# Substitutions in an antibody Fv against a DUF7660 protein

The target is a DUF7660 domain-containing protein from Actinomycetota, possibly represented here by a single domain.

Target sequence: MNMIESARRVTDRESLVEFVREMRDDLNSGDGSWENPTLERFLDALAAWCSESSAAEVVAPSWTLVAEMLGAASLYE

Starting Fv: VH: EVQLVESGGGLVQPGGSLRLSCAASGFTFSDYAMSWVRQAPGKGLEWVSVISYSGYTNYADSVKGRFTISRHNSKNTLYLQMNSLRAEDTAVYYCARGPSRRMVWGQGTTVTVSS VL: DIVMTQSPSFLSASVGDRVTITCRASQGILSGFLAWYQQKPGKAPKLLIYAASRLQSGVPSRFSGSGSGTEFTLTISSLQPEDFATYYCQQLGSNNIITFGQGTKLEIK

In silico complex, binder last:
């Protein structure tokens, strides 16, 4: 799964739900490509991304921004 | 202090093999993805391979099927097995901690593939 | 795969000049995965900027980064003698692929 490309296609509530399910399925595929496959590592990465990303300057996140944050957390070290 | 020290470079004939090692210290090696990046003389940086903390591997197309990345977590060591070497594989090979938003690099080891 | 193209590939400048180096991605990328490295001859690359705009500890404040989407810039506000080097942008792509720009060699005029 191309995580970041898939996140960028998210535009609404329904596509976000589908994206998160695809993320779960990707994690469960067992290929091991996630850098942050445990809850602790994922949450740490999400916090770091939100703290360090310039896109976090927006007042209210779009559906796309939320998907991007979640997708990035799978890889961001 | 994070340190990465490469070894195993040298002169080898085309078609030969070489195994590079990278000794890591100053961090919990098993928690990090590791990469090899190379630089041919006078040329730019070229990513070669990655191994994730969970063992996922990937390779640049130019080395697929010829090079194998591996790690031994209890020895804090990263490896690159290079087979079927070609003249265009001549480069300085860097061990790097990453992919990461802040990669850390070793000093490099030189591989020369020449008759 | 995403191709990172730097411009210019070669730049001649004087001490005190303001220098801008551009990195263009063939597809949109997330700025958090964009970094800039400096490399001097015979040395390993040194991290300057991570997450497109974040200054690495110990790097002088004359270095700055910006950009999003497909276009990113590294700026040196007042060039110093120690800044003559080759500069690379780098991004993390899908499947843990790391991609570098081809490099920008900055030389003294």
């Amino acid at each position: 799964m191309n995580m970041i490309e898939s996140a960028r296609r998210v535009t609404d509530r329904e596509s976000l739900v589908e994206f998160v399910r695809e993320m779960r399925d990707d994690l469960n595929s067992g290929d091991g490509s996630w850098e942050n496959p445990t809850l602790e590592r994922f949450l740490d990465a999400l916090a770091a991304w939100c703290s360090e990303s310039s896109a976090a300057e927006v007042v209210a996140p779009s559906w796309t921004l939320v998907a991007e944050m979640l997708g990035a957390a799978s890889l961001y070290e | 202090e994070v340190q990465l020290v490469e070894s195993g470079g040298g002169l080898v004939q085309p078609g030969g093999s070489l195994r590079l090692s990278c000794a890591a210290s100053g961090f919990t090696f098993s928690d990090y993805a590791m990469s090899w990046v190379r630089q041919a003389p006078g040329k730019g940086l070229e990513w070669v391979s990655v191994i994730s903390y969970s063992g996922y591997t990937n390779y640049a197309d130019s080395v697929k099927g010829r090079f194998t990345i591996s790690r031994h977590n209890s020895k804090n060591t990263l490896y690159l097995q290079m087979n079927s070497l070609r003249a265009e594989d001549t480069a300085v090979y860097y061990c790097a901690r990453g992919p990461s938003r802040r990669m850390v690099w070793g000093q490099g080891t030189t591989v020369t593939v020449s008759s | 795969d995403i191709v990172m193209t730097q411009s210019p590939s070669f730049l001649s400048a004087s001490v005190g000049d303001r220098v801008t180096i551009t990195c263009r991605a063939s597809q949109g990328i997330l700025s958090g995965f964009l970094a800039w490295y400096q490399q001097k001859p015979g040395k390993a690359p040194k991290l300057l900027i991570y997450a497109a705009s974040r200054l690495q500890s110990g790097v002088p404040s004359r270095f700055s980064g910006s950009g999003s989407g497909t276009e990113f810039t590294l700026t040196i506000s007042s060039l110093q003698p120690e800044d003559f080097a080759t500069y690379y942008c780098q991004q993390l792509g899908s499947n843990n692929i790391i991609t570098f720009g081809q490099g920008t060699k900055l030389e003294i005029k």

The site combines helical residues, including I4, W49, E52 and L75, with the loop from D31 to P37 and the terminal Y76 and E77. Binder residues carry a VH or VL label, and numbering runs sequentially along each chain. All structures and binding changes here are computed predictions, not observations.

## 1. VH D31->E/VH Y56->A

The candidate is VH D31->E/VH Y56->A, and its predicted binding is much weaker than that of the starting design. VH E31 keeps the backbone hydrogen bond to target R41. Alanine gives up the tyrosine's packing against target G32 and S33, and VH S52 and VH S54 lose their hydrogen bonds to that loop.

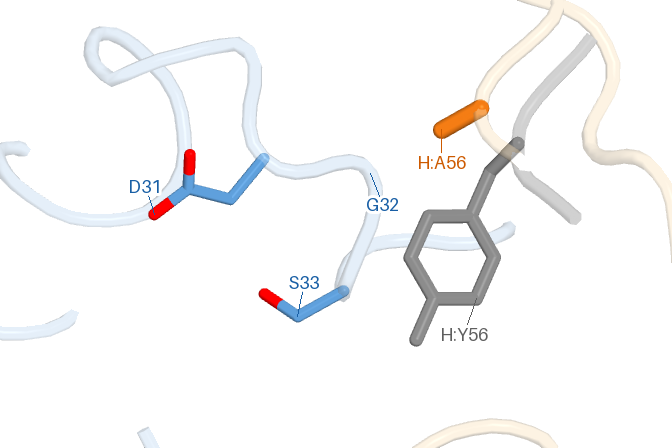
VH Y56->A, old side chain gray and new orange, with target D31, G32 and S33 in blue. Only one of the repeated predictions is pictured each time, with dashes for its possible hydrogen bonds; the text goes by what most predictions agree on, which may be fewer bonds.

## 2. VL I29->W/VL G32->R

If VL I29->W/VL G32->R goes ahead, the starting design is expected to remain by far the better binder. Originally, the VL I29 backbone bonds to target R8, and VL G32 grazes target W49 and Y76. The candidate has no reliable pose, so crowding by the larger side chains is only a guess.

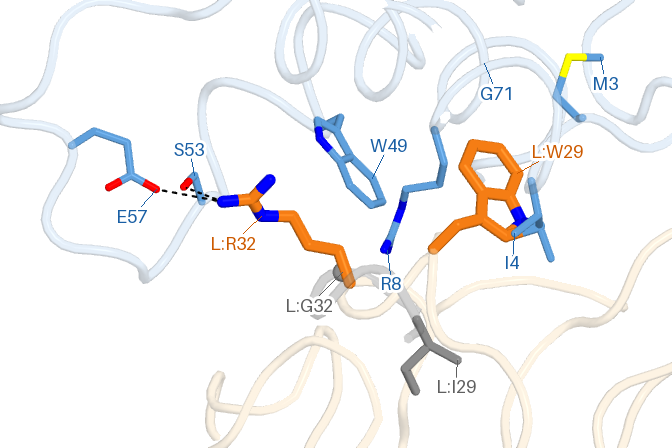
VL I29->W/VL G32->R with target I4, R8 and W49.

## 3. VH Y56->N

For VH Y56->N, the computed binding verdict is strongly unfavorable. Asparagine trades packing against target G32 and S33 for contact with target D31, including a hydrogen bond to its backbone. VH S52 loses its bond to target G32, suggesting that the aromatic ring helps seat CDR-H2.

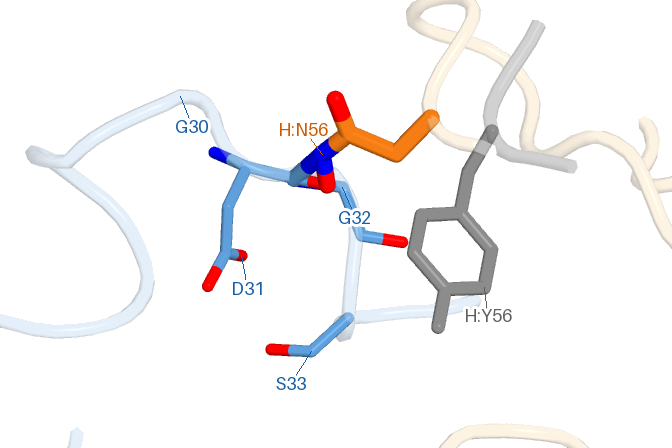
VH Y56->N with target D31, G32 and S33.

## 4. VH S52->A/VH Y53->F

VH S52->A/VH Y53->F leaves predicted binding about flat. Alanine cannot keep the hydrogen bond to target G32, though VH S54 now rests against that residue. Phenylalanine still covers target E35, P37 and R41. Neither hydroxyl appears essential, but the pair is not kept.

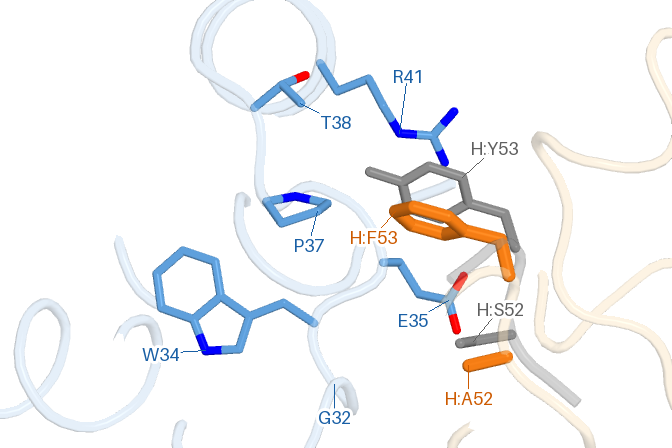
VH S52->A/VH Y53->F with target G32, E35, P37 and R41.

## 5. VH R101->Y/VL R54->K

The modelled effect of VH R101->Y/VL R54->K on binding is strongly negative. Both arginines engage target E52, VH R101 through a salt bridge and VL R54 through packing and a bond to its backbone. Disturbing this pair may be the cause, but the candidate cannot be placed with confidence.

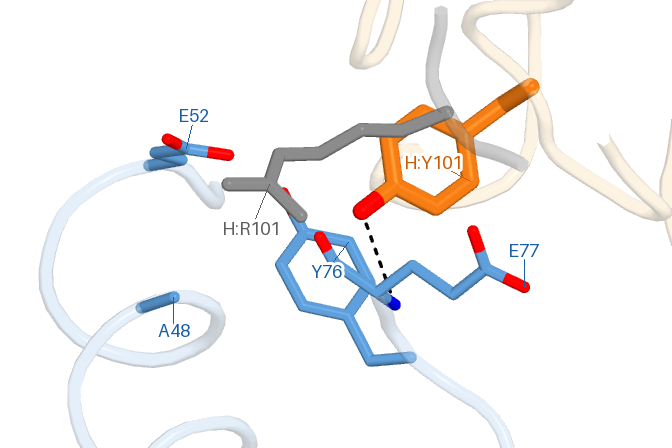
VH R101->Y with target E52, Y76 and E77.

## 6. VH Y53->P/VL G32->S

Swapped into the starting design, VH Y53->P/VL G32->S severely impairs predicted binding. The ring lying against target E35, P37 and R41 is gone, and no dependable pose emerges. Proline may distort CDR-H2, or CDR-L1 may need its glycine.

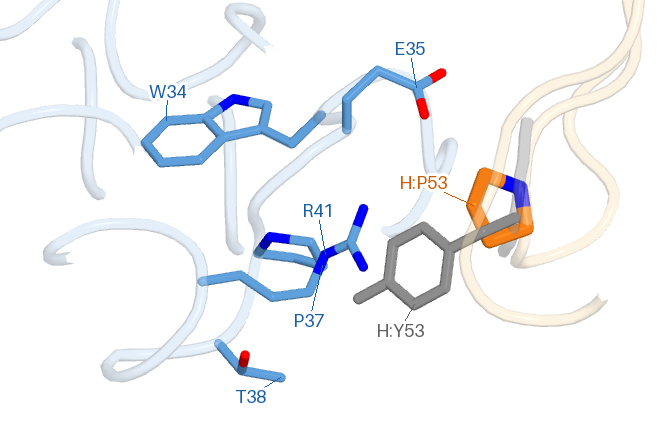
VH Y53->P laid onto the earlier pose, with target E35, P37 and R41.

## 7. VH Y53->I

Here VH Y53->I is assessed, and its predicted binding is stronger than that of the starting design. Isoleucine keeps only the packing against target P37, while VH R101 gains a hydrogen bond to target Y76. A compact, branched side chain may fit the proline ring better, though the contacts do not settle this. The candidate becomes the best design so far.

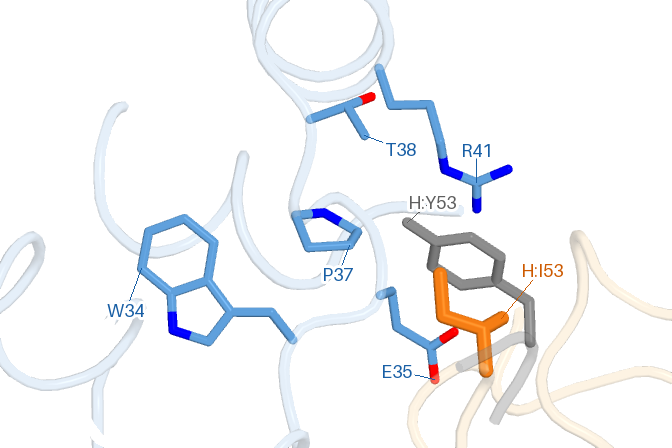
VH Y53->I with target E35, P37 and R41.

## 8. VL S31->Y/VL F33->L

If VL S31->Y/VL F33->L is made, the best design so far is expected to bind much better than the candidate. VL Y31 abandons a hydrogen bond to target S53 for the hydrophobic patch around target I4, W49 and A72. Leucine loses the phenylalanine's reach to those three, retaining target L75 and Y76. The new ring apparently does not make up for the lost contacts.

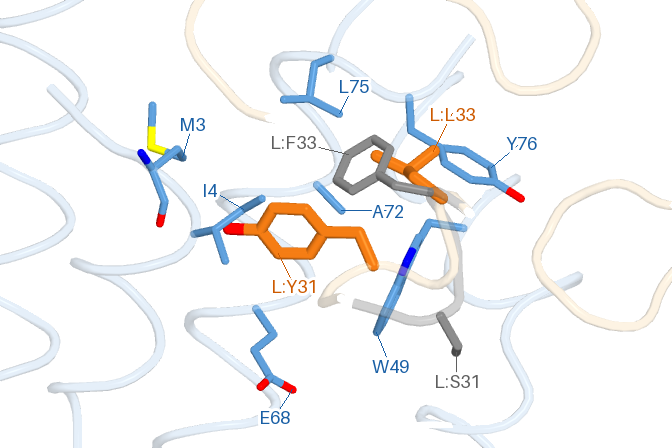
VL S31->Y/VL F33->L with target I4, W49 and L75, the old binder laid onto the new pose.

## 9. VL F33->Y/VL N96->G

Looking at VL F33->Y/VL N96->G, the predicted binding verdict is very unfavorable. Tyrosine adds a hydroxyl to a ring in largely nonpolar surroundings, and glycine removes a side chain bonded to target S33 and E35. Either could hurt, and there is no trustworthy pose to inspect.

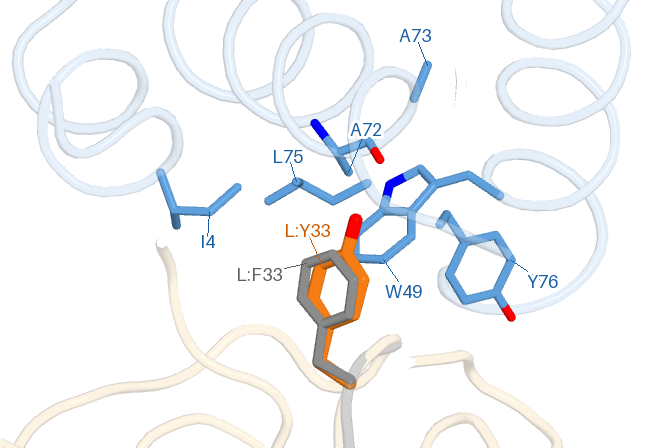
VL F33->Y laid onto the earlier pose, with target W49, A72 and L75.

## 10. VL Y50->R

With VL Y50->R, computed binding is down against the best design so far. This framework position goes from brushing target E52 to forming a salt bridge with it. However, VH R101 loses its packing there and its bond to target Y76, and VH S100 loses its bond to target E77. The bridge seems to cost more than it adds.

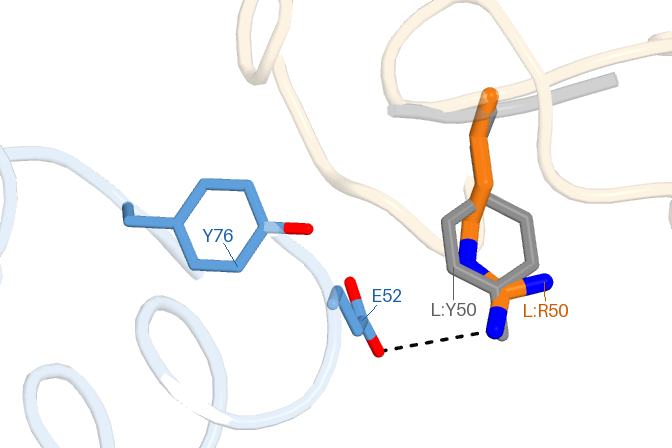
VL Y50->R with target E52 and Y76.

## 11. VL S31->D/VL N95->K

The predicted effect of VL S31->D/VL N95->K on binding is positive. Where serine bonds only to the target S53 backbone, aspartate bonds to that residue's side chain and the backbone of target S54 and A55. VL K95 replaces a glancing contact at target M1 with a salt bridge to target D31. Either charge could be responsible, and both are carried forward.

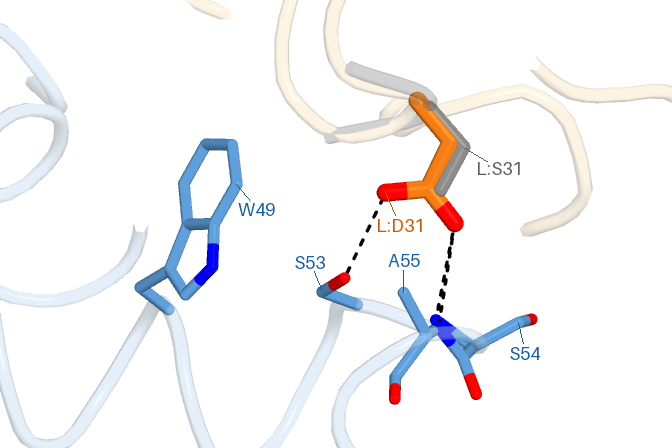
VL S31->D with target S53, S54 and A55.

## 12. VH R101->A/VL L30->S

Introduced into the best design so far, VH R101->A/VL L30->S sharply reduces modelled binding. Alanine forfeits the salt bridge to target E52 and the bonds to target Y76 and E77. Serine loses the leucine's packing against target I4, W49 and E68. With both anchors removed together, their shares are unknown.

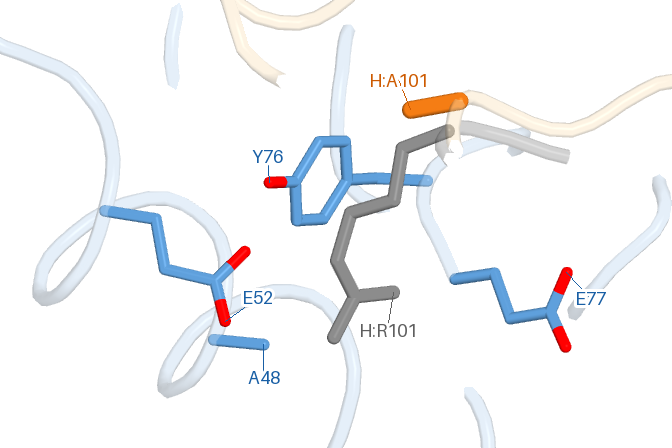
VH R101->A with target E52, Y76 and E77.

## 13. VL L30->Y/VL D31->G

This candidate carries VL L30->Y/VL D31->G, and its predicted binding is weaker than that of the best design so far. Tyrosine reaches target A72, but both it and VL F33 lose hold of target W49. Glycine drops the aspartate's hydrogen bonds, so both nonpolar and polar losses may contribute.

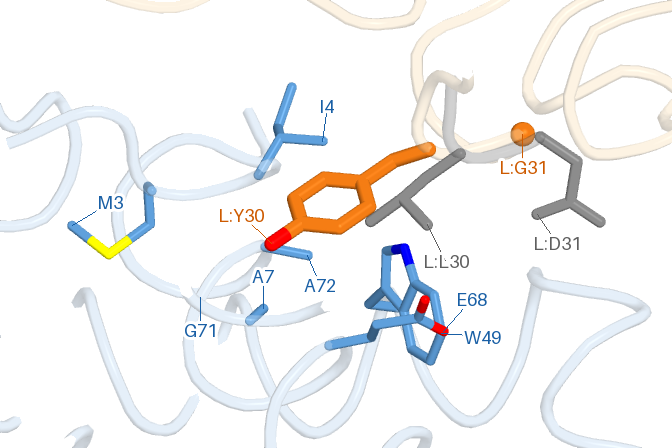
VL L30->Y/VL D31->G with target I4, W49, E68 and A72.

## 14. VH P99->L/VL S94->N

If VH P99->L/VL S94->N goes ahead, the best design so far is expected to be outperformed as a binder. Leucine lies against target E35, which proline only skims, and VH A33 and VH I53 also engage it. VH R101 gives up its packing against target E52 and its bond to target Y76. VL N94 touches target N2 as serine does. The closer fit around target E35 plausibly explains the gain, though neither substitution is tested alone. Both are kept.

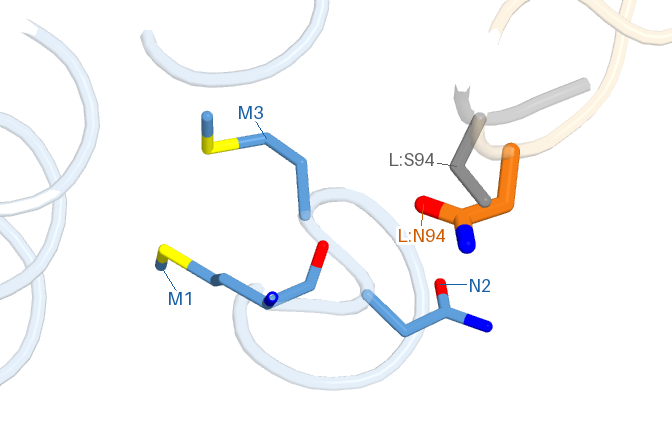
VL S94->N with target M1, N2 and M3.

## 15. VH D31->N/VH Y56->L

For VH D31->N/VH Y56->L, the modelled binding verdict is strongly unfavorable. Both positions keep their partners, target R41 and target D31 to S33 respectively, so local contacts do not explain the result. Elsewhere, hydrogen bonds to target E35 and A55 disappear, perhaps reflecting a shifted fit.

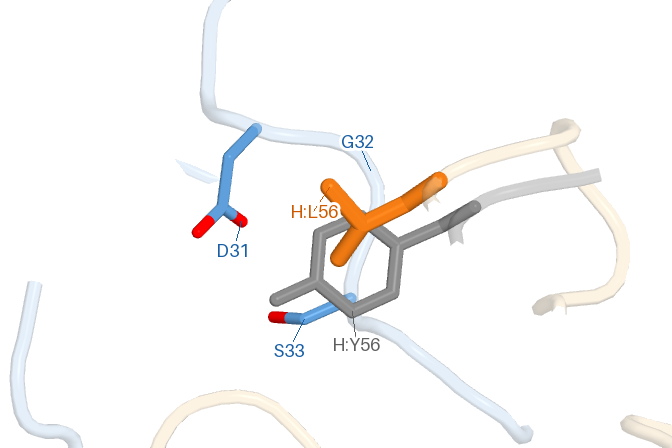
VH Y56->L with target D31, G32 and S33.

## 16. VL Y50->R

VL Y50->R on the updated binder leaves predicted binding roughly level. A salt bridge again replaces faint contact with target E52. The VH R101 contacts it displaces in candidate 10 are already absent, which may be why the penalty vanishes. It is not adopted.

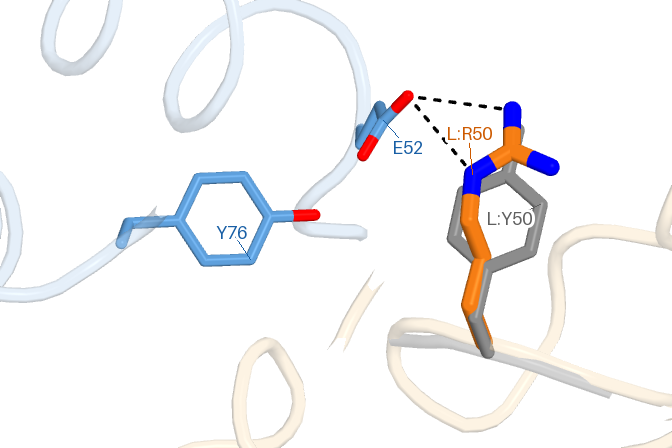
VL Y50->R with target E52 and Y76.

## 17. VH G98->L/VH R101->Y

The computed effect of VH G98->L/VH R101->Y on binding is heavily negative. Leucine finds no stable partner where glycine grazes target E77. Tyrosine still meets target Y76 but loses the salt bridge to target E52 and the bond to target E77, again suggesting a need for arginine.

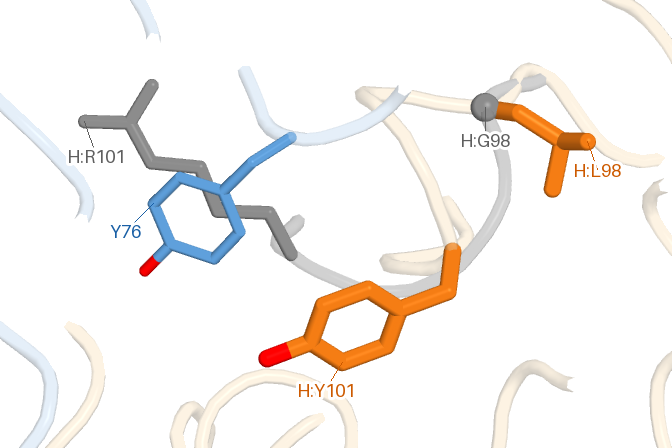
VH G98->L/VH R101->Y with target Y76, the old binder laid onto the new pose.

## The final design and what the target favors

The overall best is candidate 14, predicted to bind far better than the start, with a confidently modelled interface. It carries VH Y53->I/VH P99->L/VL S31->D/VL S94->N/VL N95->K.

Final Fv: VH: EVQLVESGGGLVQPGGSLRLSCAASGFTFSDYAMSWVRQAPGKGLEWVSVISISGYTNYADSVKGRFTISRHNSKNTLYLQMNSLRAEDTAVYYCARGLSRRMVWGQGTTVTVSS VL: DIVMTQSPSFLSASVGDRVTITCRASQGILDGFLAWYQQKPGKAPKLLIYAASRLQSGVPSRFSGSGSGTEFTLTISSLQPEDFATYYCQQLGNKNIITFGQGTKLEIK

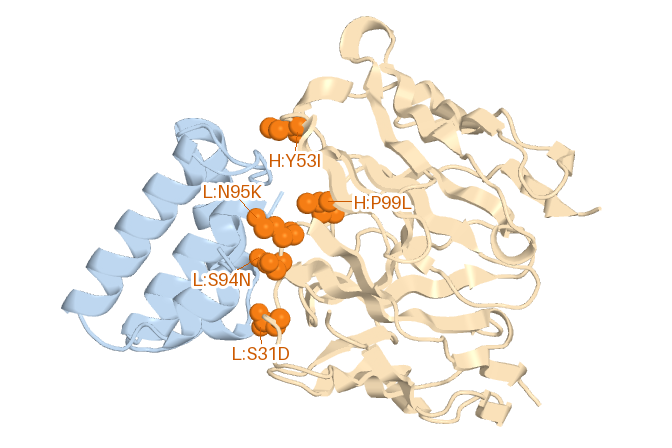
The final complex, target pale blue and binder pale orange, with side chains changed from the start as orange spheres.

The predictions favor nonpolar VL L30 and VL F33 on the patch around target W49, and arginine at VH 101 to link target E52 with the C-terminus. Along the target loop from D31 to P37, they favor aromatic VH Y56 and aliphatic VH I53 and VH L99. They also favor VL D31, accepting hydrogen bonds from target S53 to A55, together with VL K95 opposite target D31. Of these preferences, only those at VH 53 and VH 56 rest on single substitutions.

The predictions argue against replacing the ring at VH 56 or the arginine at VH 101, against disturbing the nonpolar residues and glycine at VL 29, 30, 32 and 33, and against adding a salt bridge at the expense of existing contacts.